# Designing a minibinder for a sulfite reductase subunit

The target is the dissimilatory-type sulfite reductase subunit gamma from Bilophila.

Target sequence: MAEVTYKGKTFEVDEDGFLLKFDEWCPEWLEYVKESEGITDLNEDHQKILDFLQDYYRKNGIAPMVRILSKNTGYKLKEVYELFPSGPGKGACKMAGLPKPTGCV

Starting binder: GHREMAIRILKSKEKLRFARRFKGMPELRKDLEGIFRDAEKEQAAGEEPSDELILELMTNMHMFPLAFEKAIREFMREEQQ

Here is the predicted structure of the unmutated complex.
Amino acid sequence: MAEVTYKGKTFEVDEDGFLLKFDEWCPEWLEYVKESEGITDLNEDHQKILDFLQDYYRKNGIAPMVRILSKNTGYKLKEVYELFPSGPGKGACKMAGLPKPTGCV
Amino acid sequence: GHREMAIRILKSKEKLRFARRFKGMPELRKDLEGIFRDAEKEQAAGEEPSDELILELMTNMHMFPLAFEKAIREFMREEQQ
């Protein structure tokens, strides 16, 4: 476990910098990741994707798959990369406070 | 890297069998099956994998690295036999 401190708030993160506790997400977390991603301004397109990710995670306990994200938000995957340069996982999901996805085969 | 591996998987005649390695993650498996059925349509038309399908598969690899690491290791072993 590691910690990040940003503007007086401390967050527990995994080894890749993902938030460990989704319930501790707050605007300071969003701002922290936005700055680290080099995103100048969050617009309505960003917020629509972030809101969908958080709502989906609250309901399902996992991040949505890329085709589910695209279908429900109306953004093609290329457009998601234009909005979040690190992509839907390391960019959008991390910014939304979702944990690093894990797989089971 | 991931792009070269994604192309290799999309060109494989066993790509739908590769998706079956994700049965413990049914949402991911369903997403991959859609990608691979589209890749088979491109292949039947004599086309190379589209950039869109490559990006989709690479993104899944980035989002679920542990699941893909295991599945790719088995895929590579089967191709060498």

Every structure here, and every verdict on whether binding rises, falls or holds steady, is computed rather than measured.

1. Problem: Binder E27, in helix 3, rests against target I62. Is E to D at position 27 predicted to loosen the binder's hold? Solution: No, the hold looks about the same, and the starting design remains the parent sequence. D27 touches target M65 instead. Both side chains are acidic, and trading one contact for another seems to cost little.

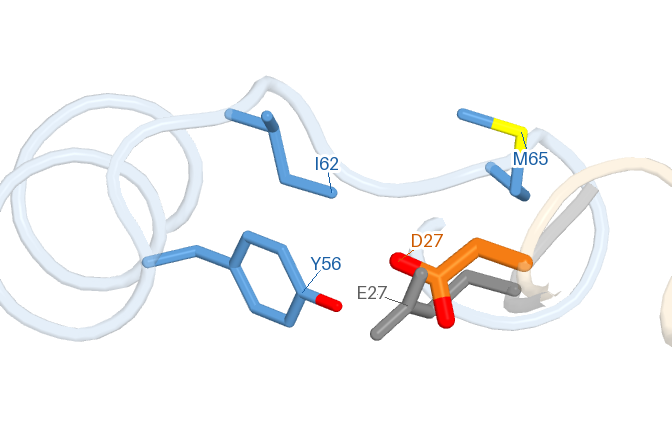
E to D at position 27 near target Y56, I62 and M65, with the old side chain gray, the new one orange and target residues blue. Throughout, dashed lines are the polar contacts of just the one model drawn; the text goes by what most predictions agree on, which may be fewer bonds.

2. Problem: Binder T59, in helix 4, packs against target V66, L77 and P88 and hydrogen bonds to Y81. Compare T to M at position 59 with the parent sequence: which is predicted to bind more tightly? Solution: The parent, by a wide margin. M59 touches target L77, Y81 and P88 but loses V66 and the hydrogen bond, while binder F64 loses target P101. The site probably suits a compact side chain with a hydroxyl, and methionine is long and has none.

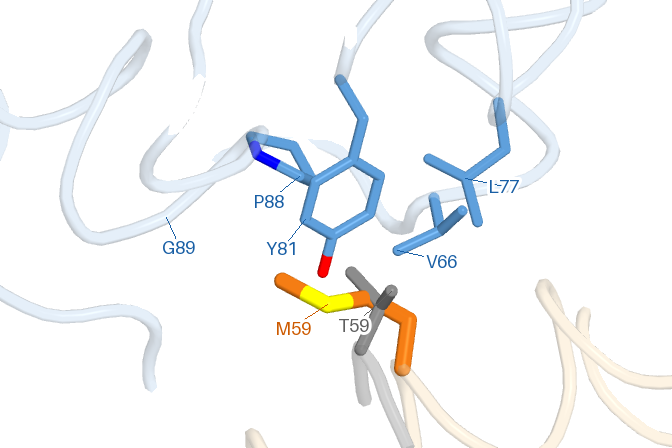
T to M at position 59, with target V66, L77, Y81 and P88.

3. Problem: Binder L55, also in helix 4, lies against target L77, K78 and Y81. Does L to V at position 55 compromise predicted binding? Solution: Yes, and the parent stays. V55 keeps target L77 and Y81 but no longer reaches K78. Binder N60 gains a hydrogen bond to the target V66 backbone, while binder E27 and F64 lose contacts. The shorter valine probably covers this largely hydrophobic patch less well.

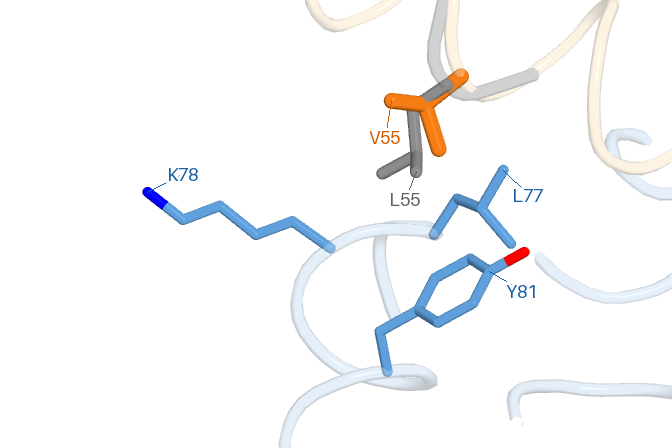
L to V at position 55, with target L77, K78 and Y81.

4. Problem: In binder helix 5, P65 only grazes target P101, and A67 touches target G103. Do P to A at position 65 and A to V at position 67 together reduce the modelled hold? Solution: No, it is essentially unaffected, and neither is kept. Neither new residue makes a lasting target contact, though binder E56 and N60 pick up target V66. The original contacts may be peripheral, or the gains may offset their loss.

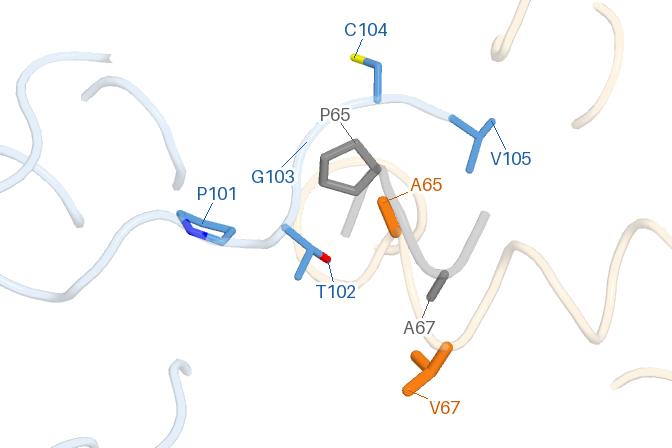
P to A at position 65 and A to V at position 67, beside target P101 through V105.

5. Problem: Binder D31, in helix 3, packs against target M65 and R67 and hydrogen bonds to the backbone of V66 and R67. Which is expected to bind more tightly, the mutant with D to E at position 31 or the parent? Solution: The mutant, which becomes the new parent sequence. E31 keeps those interactions and also packs against target V66, a contact that binder T59 gives up. The extra methylene plausibly lets the carboxylate reach the backbone NH groups more comfortably.

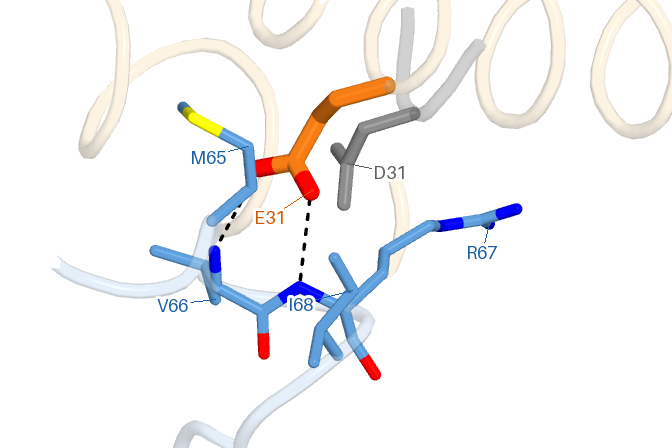
D to E at position 31, with target M65, V66, R67 and I68.

6. Problem: Binder E31 now lies along target M65, V66 and R67, hydrogen bonded to the backbone. Does E to Y at position 31 compromise binding in the model? Solution: Yes, severely, so E31 stays. Y31 touches target M65, R67, C104 and V105 but loses the backbone hydrogen bonds. Binder G34 and I35 also lose target R67. A bulky ring apparently cannot replace the carboxylate and may crowd its neighbors off the target.

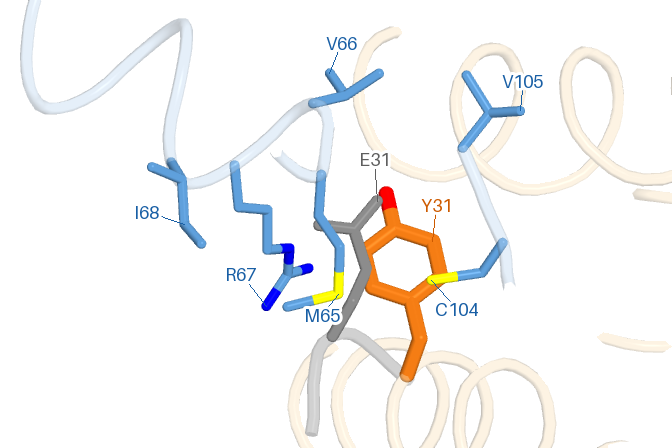
E to Y at position 31, with target M65, V66, R67, C104 and V105.

7. Problem: In the current parent, binder E27 touches target I62 and M65. Is E to T at position 27 predicted to weaken the grip? Solution: No, it is about level, and the parent is retained. T27 touches target M65 and G103 and forms a backbone-to-backbone hydrogen bond with G103, while binder G34 loses its hydrogen bond to target R67. Position 27 does not appear to need a charge in this pose.

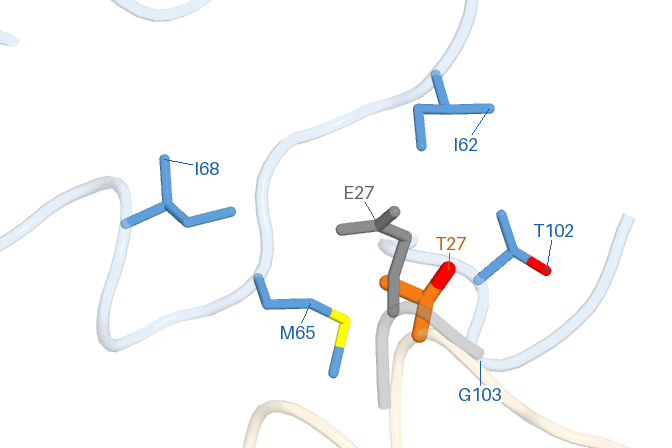
E to T at position 27, with target I62, M65 and G103.

8. Problem: Binder F64, in a loop, spreads across target M65, P101, T102 and G103. Between F to H at position 64 and the parent, which has the tighter predicted binding? Solution: The parent does. H64 retains only target M65, and binder E27 and L55 each lose a contact. The smaller, more polar ring seems less able to bridge the methionine and the target's C-terminal loop.

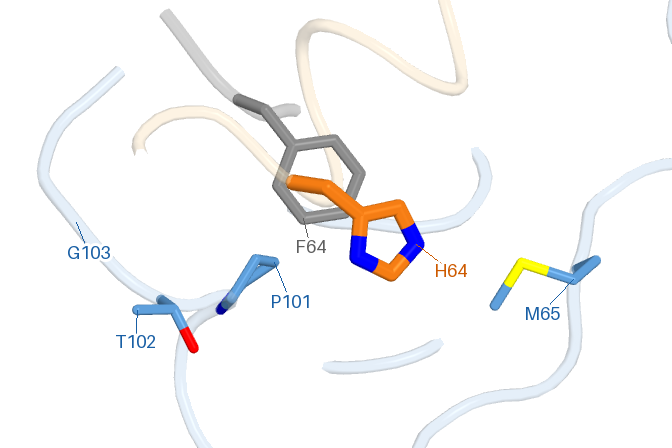
F to H at position 64, with target M65, P101, T102 and G103.

9. Problem: Binder E27 touches target I62 and M65, and binder E31 bonds to the backbone of target V66 and R67. Do E to L at position 27 and E to V at position 31 compromise computed binding? Solution: Yes, heavily, and both are dropped. L27 touches target M65 and V105, with a backbone hydrogen bond to G103. V31 touches target M65 and R67, but its side chain cannot hydrogen bond. Given the tyrosine result, losing E31 is the likelier cause, although this pair cannot separate the effects.

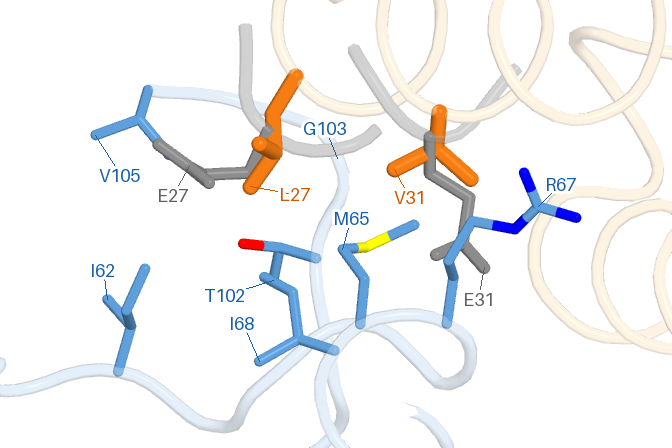
E to L at position 27 and E to V at position 31, with target I62, M65, R67, G103 and V105.

10. Problem: Binder I35, in helix 3, packs against target R67. Binder E56, in helix 4, forms a salt bridge with that arginine and touches target L77. Do I to A at position 35 and E to D at position 56 reduce the predicted hold? Solution: Yes, greatly, and the parent stands. The mutant has no reliable bound structure, so its contacts are unknown. Shortening both side chains may leave R67 poorly supported, but neither substitution can be singled out.

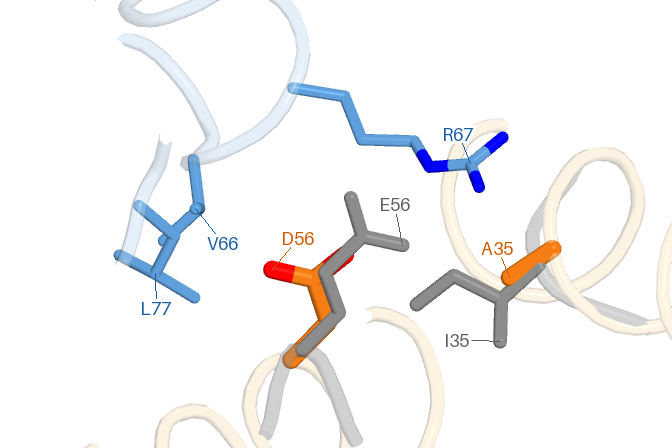
I to A at position 35 and E to D at position 56, laid onto the parent's pose near target V66, R67 and L77.

11. Problem: Binder E31 offers its carboxylate to the backbone of target V66 and R67. Compare E to L at position 31 with the parent: which should bind more tightly in the model? Solution: The parent, by far. L31 touches only target C104, and binder G34 and I35 lose target R67. A new hydrogen bond from binder N60 to the target V105 backbone does not compensate. Leucine is close to glutamate in size, which suggests that the site needs hydrogen bond acceptors as well as bulk.

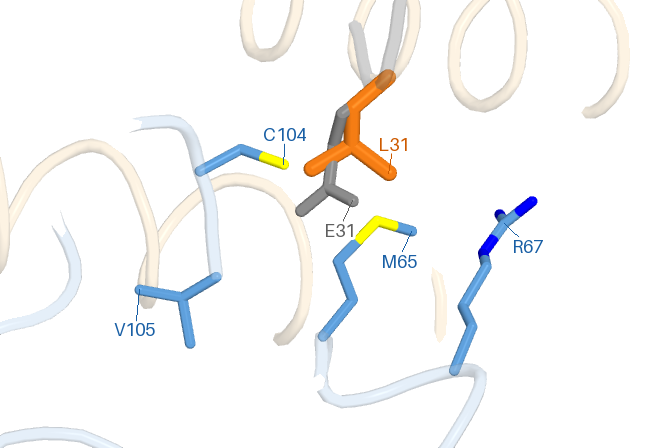
E to L at position 31, with the old binder laid onto the new pose near target M65, R67 and C104.

12. Problem: Binder P26, early in helix 3, touches target V105. Does P to Q at position 26 compromise predicted binding? Solution: No, it roughly matches the parent, which is kept. Q26 makes no persistent target contact, so the proline's contact with the end of the target chain probably contributes little.

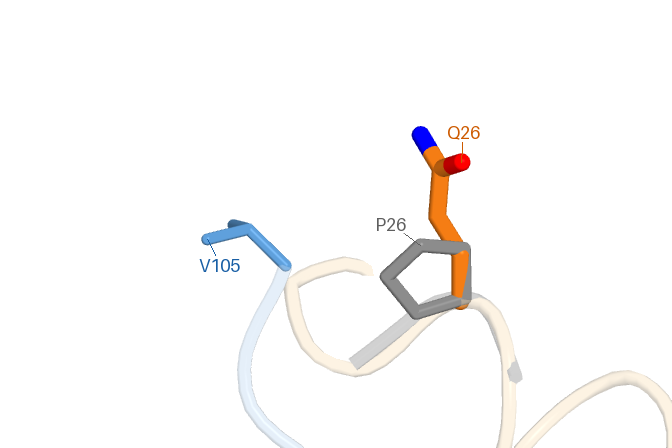
P to Q at position 26, with target V105.

13. Problem: Binder D38, in helix 3, forms a salt bridge with target R67, and binder F64 covers target M65 and P101 through G103. Do D to P at position 38 and F to L at position 64 loosen the modelled hold? Solution: Yes, sharply, and neither is carried forward. The binder shifts, P38 has no stable target contact, and L64 only brushes target I62, A63 and M65. Proline removes the charge and may distort the helix, while leucine lacks a broad aromatic face. Either or both could be responsible.

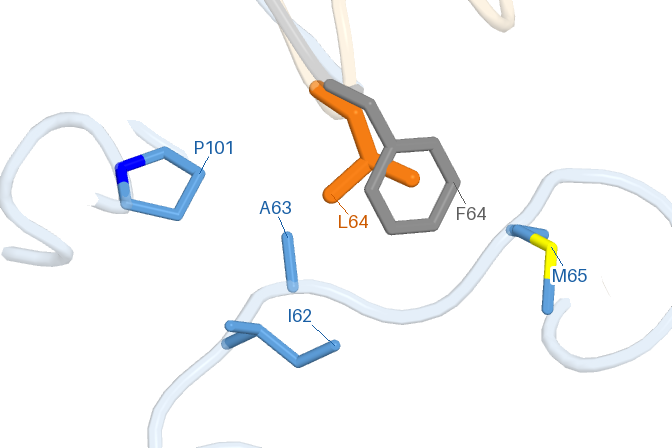
F to L at position 64, with the old binder laid onto the new pose near target I62, A63, M65 and P101.

14. Problem: Binder P26 touches target V105, and binder L55 sits on target L77, K78 and Y81. Which is predicted to bind more tightly, the parent or the mutant with P to Y at position 26 and L to K at position 55? Solution: The parent. Y26 keeps target V105 and adds a backbone hydrogen bond to G103, while K55 keeps target L77 and Y81 but loses K78. A positive charge may be unwelcome on a hydrophobic patch beside a target lysine, though the tyrosine's share is unknown.

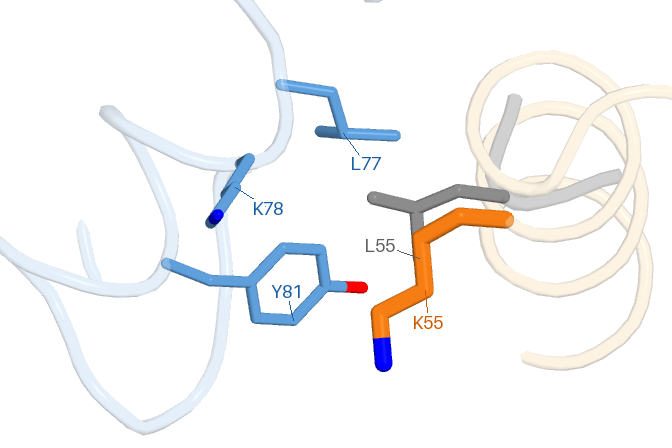
L to K at position 55, with target L77, K78 and Y81.

15. Problem: Binder E31 places a negative charge beside target R67 and the backbone it bonds to. Does E to K at position 31 compromise expected binding? Solution: Yes, drastically, so the parent is unchanged. No trustworthy pose emerges for the mutant. Lysine's ammonium group cannot accept hydrogen bonds from the backbone, and R67 probably repels it.

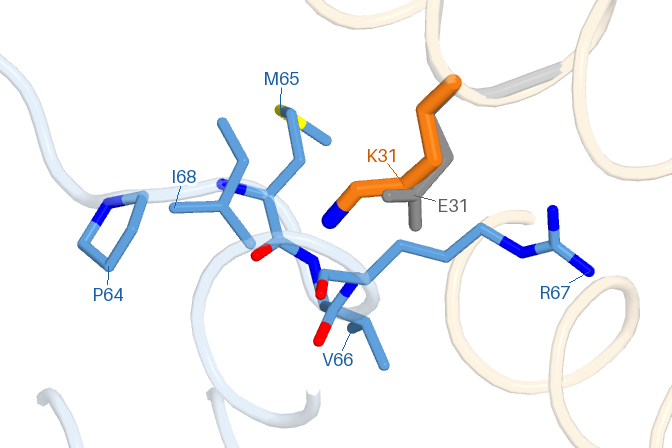
E to K at position 31, laid onto the parent's pose near target M65, V66, R67 and I68.

16. Problem: Binder E31 both packs against and hydrogen bonds to the target stretch from M65 to R67. Is E to H at position 31 predicted to reduce the hold? Solution: Yes, by a lot, and E31 is retained. H31 touches target M65 and R67 without the backbone hydrogen bonds, and binder I35 loses target R67. Polarity alone seems insufficient, since histidine lacks the carboxylate's shape and charge.

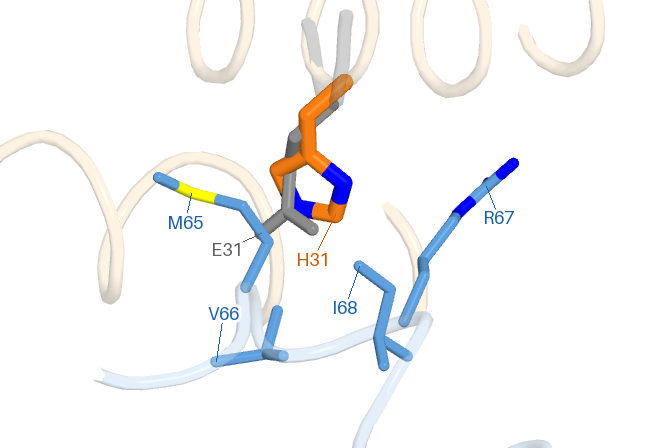
E to H at position 31, with target M65, V66, R67 and I68.

17. Problem: In binder helix 3, L28 packs against target M65, and the backbone of G34 hydrogen bonds to target R67. Compare the parent with L to S at position 28 plus G to E at position 34: which is predicted to bind more tightly? Solution: The mutant, and both substitutions are kept. S28 touches target M65 and V105 and hydrogen bonds to the V105 backbone, while E34 forms a salt bridge with target K71. The pose shifts, bringing binder F22 onto target M65, binder M25 onto target I62, and binder E27 into a hydrogen bond with target Y56. These gains plausibly outweigh a few lost packing contacts, but the credit cannot be divided between the substitutions.

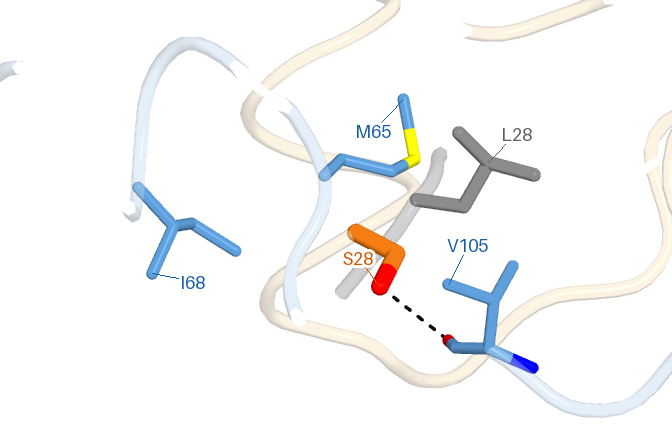
L to S at position 28, with the old binder laid onto the new pose near target M65, I68 and V105.

The best design overall carries L to S at position 28, D to E at position 31 and G to E at position 34. It is predicted to bind far better than the starting binder, and its interface is modelled with confidence.

Final binder: GHREMAIRILKSKEKLRFARRFKGMPESRKELEEIFRDAEKEQAAGEEPSDELILELMTNMHMFPLAFEKAIREFMREEQQ

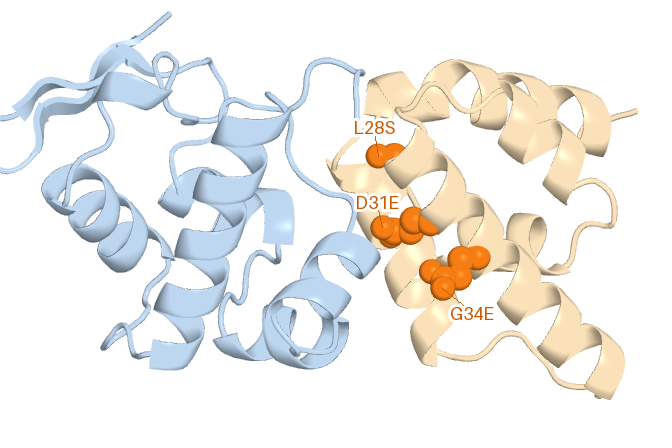
The final complex, with the target pale blue, the binder pale orange and side chains that differ from the start as orange spheres.

What does this target want from a binder? Above all, the predictions favor a carboxylate at binder position 31, preferably glutamate, which in the final design bonds to the backbone of target V66, R67 and I68. They favor surrounding target R67 with acidic D38 and E56 and hydrophobic I35, although those binder positions were only changed in pairs. A small hydroxyl side chain at 28 and an acid at 34, facing target V105 and K71 respectively, are favored in combination.

On the hydrophobic surfaces, the predictions favor binder L55 against target L77 and Y81, a compact T59 that hydrogen bonds to target Y81, and an aromatic F64 across target M65 and P101. Binder positions 26, 27, 65 and 67 tolerated some changes in the earlier pose. The predictions argue against hydrophobic, aromatic or basic residues at 31, methionine at 59, valine and probably lysine at 55, histidine at 64, and shortening the side chains at 35 and 56 together.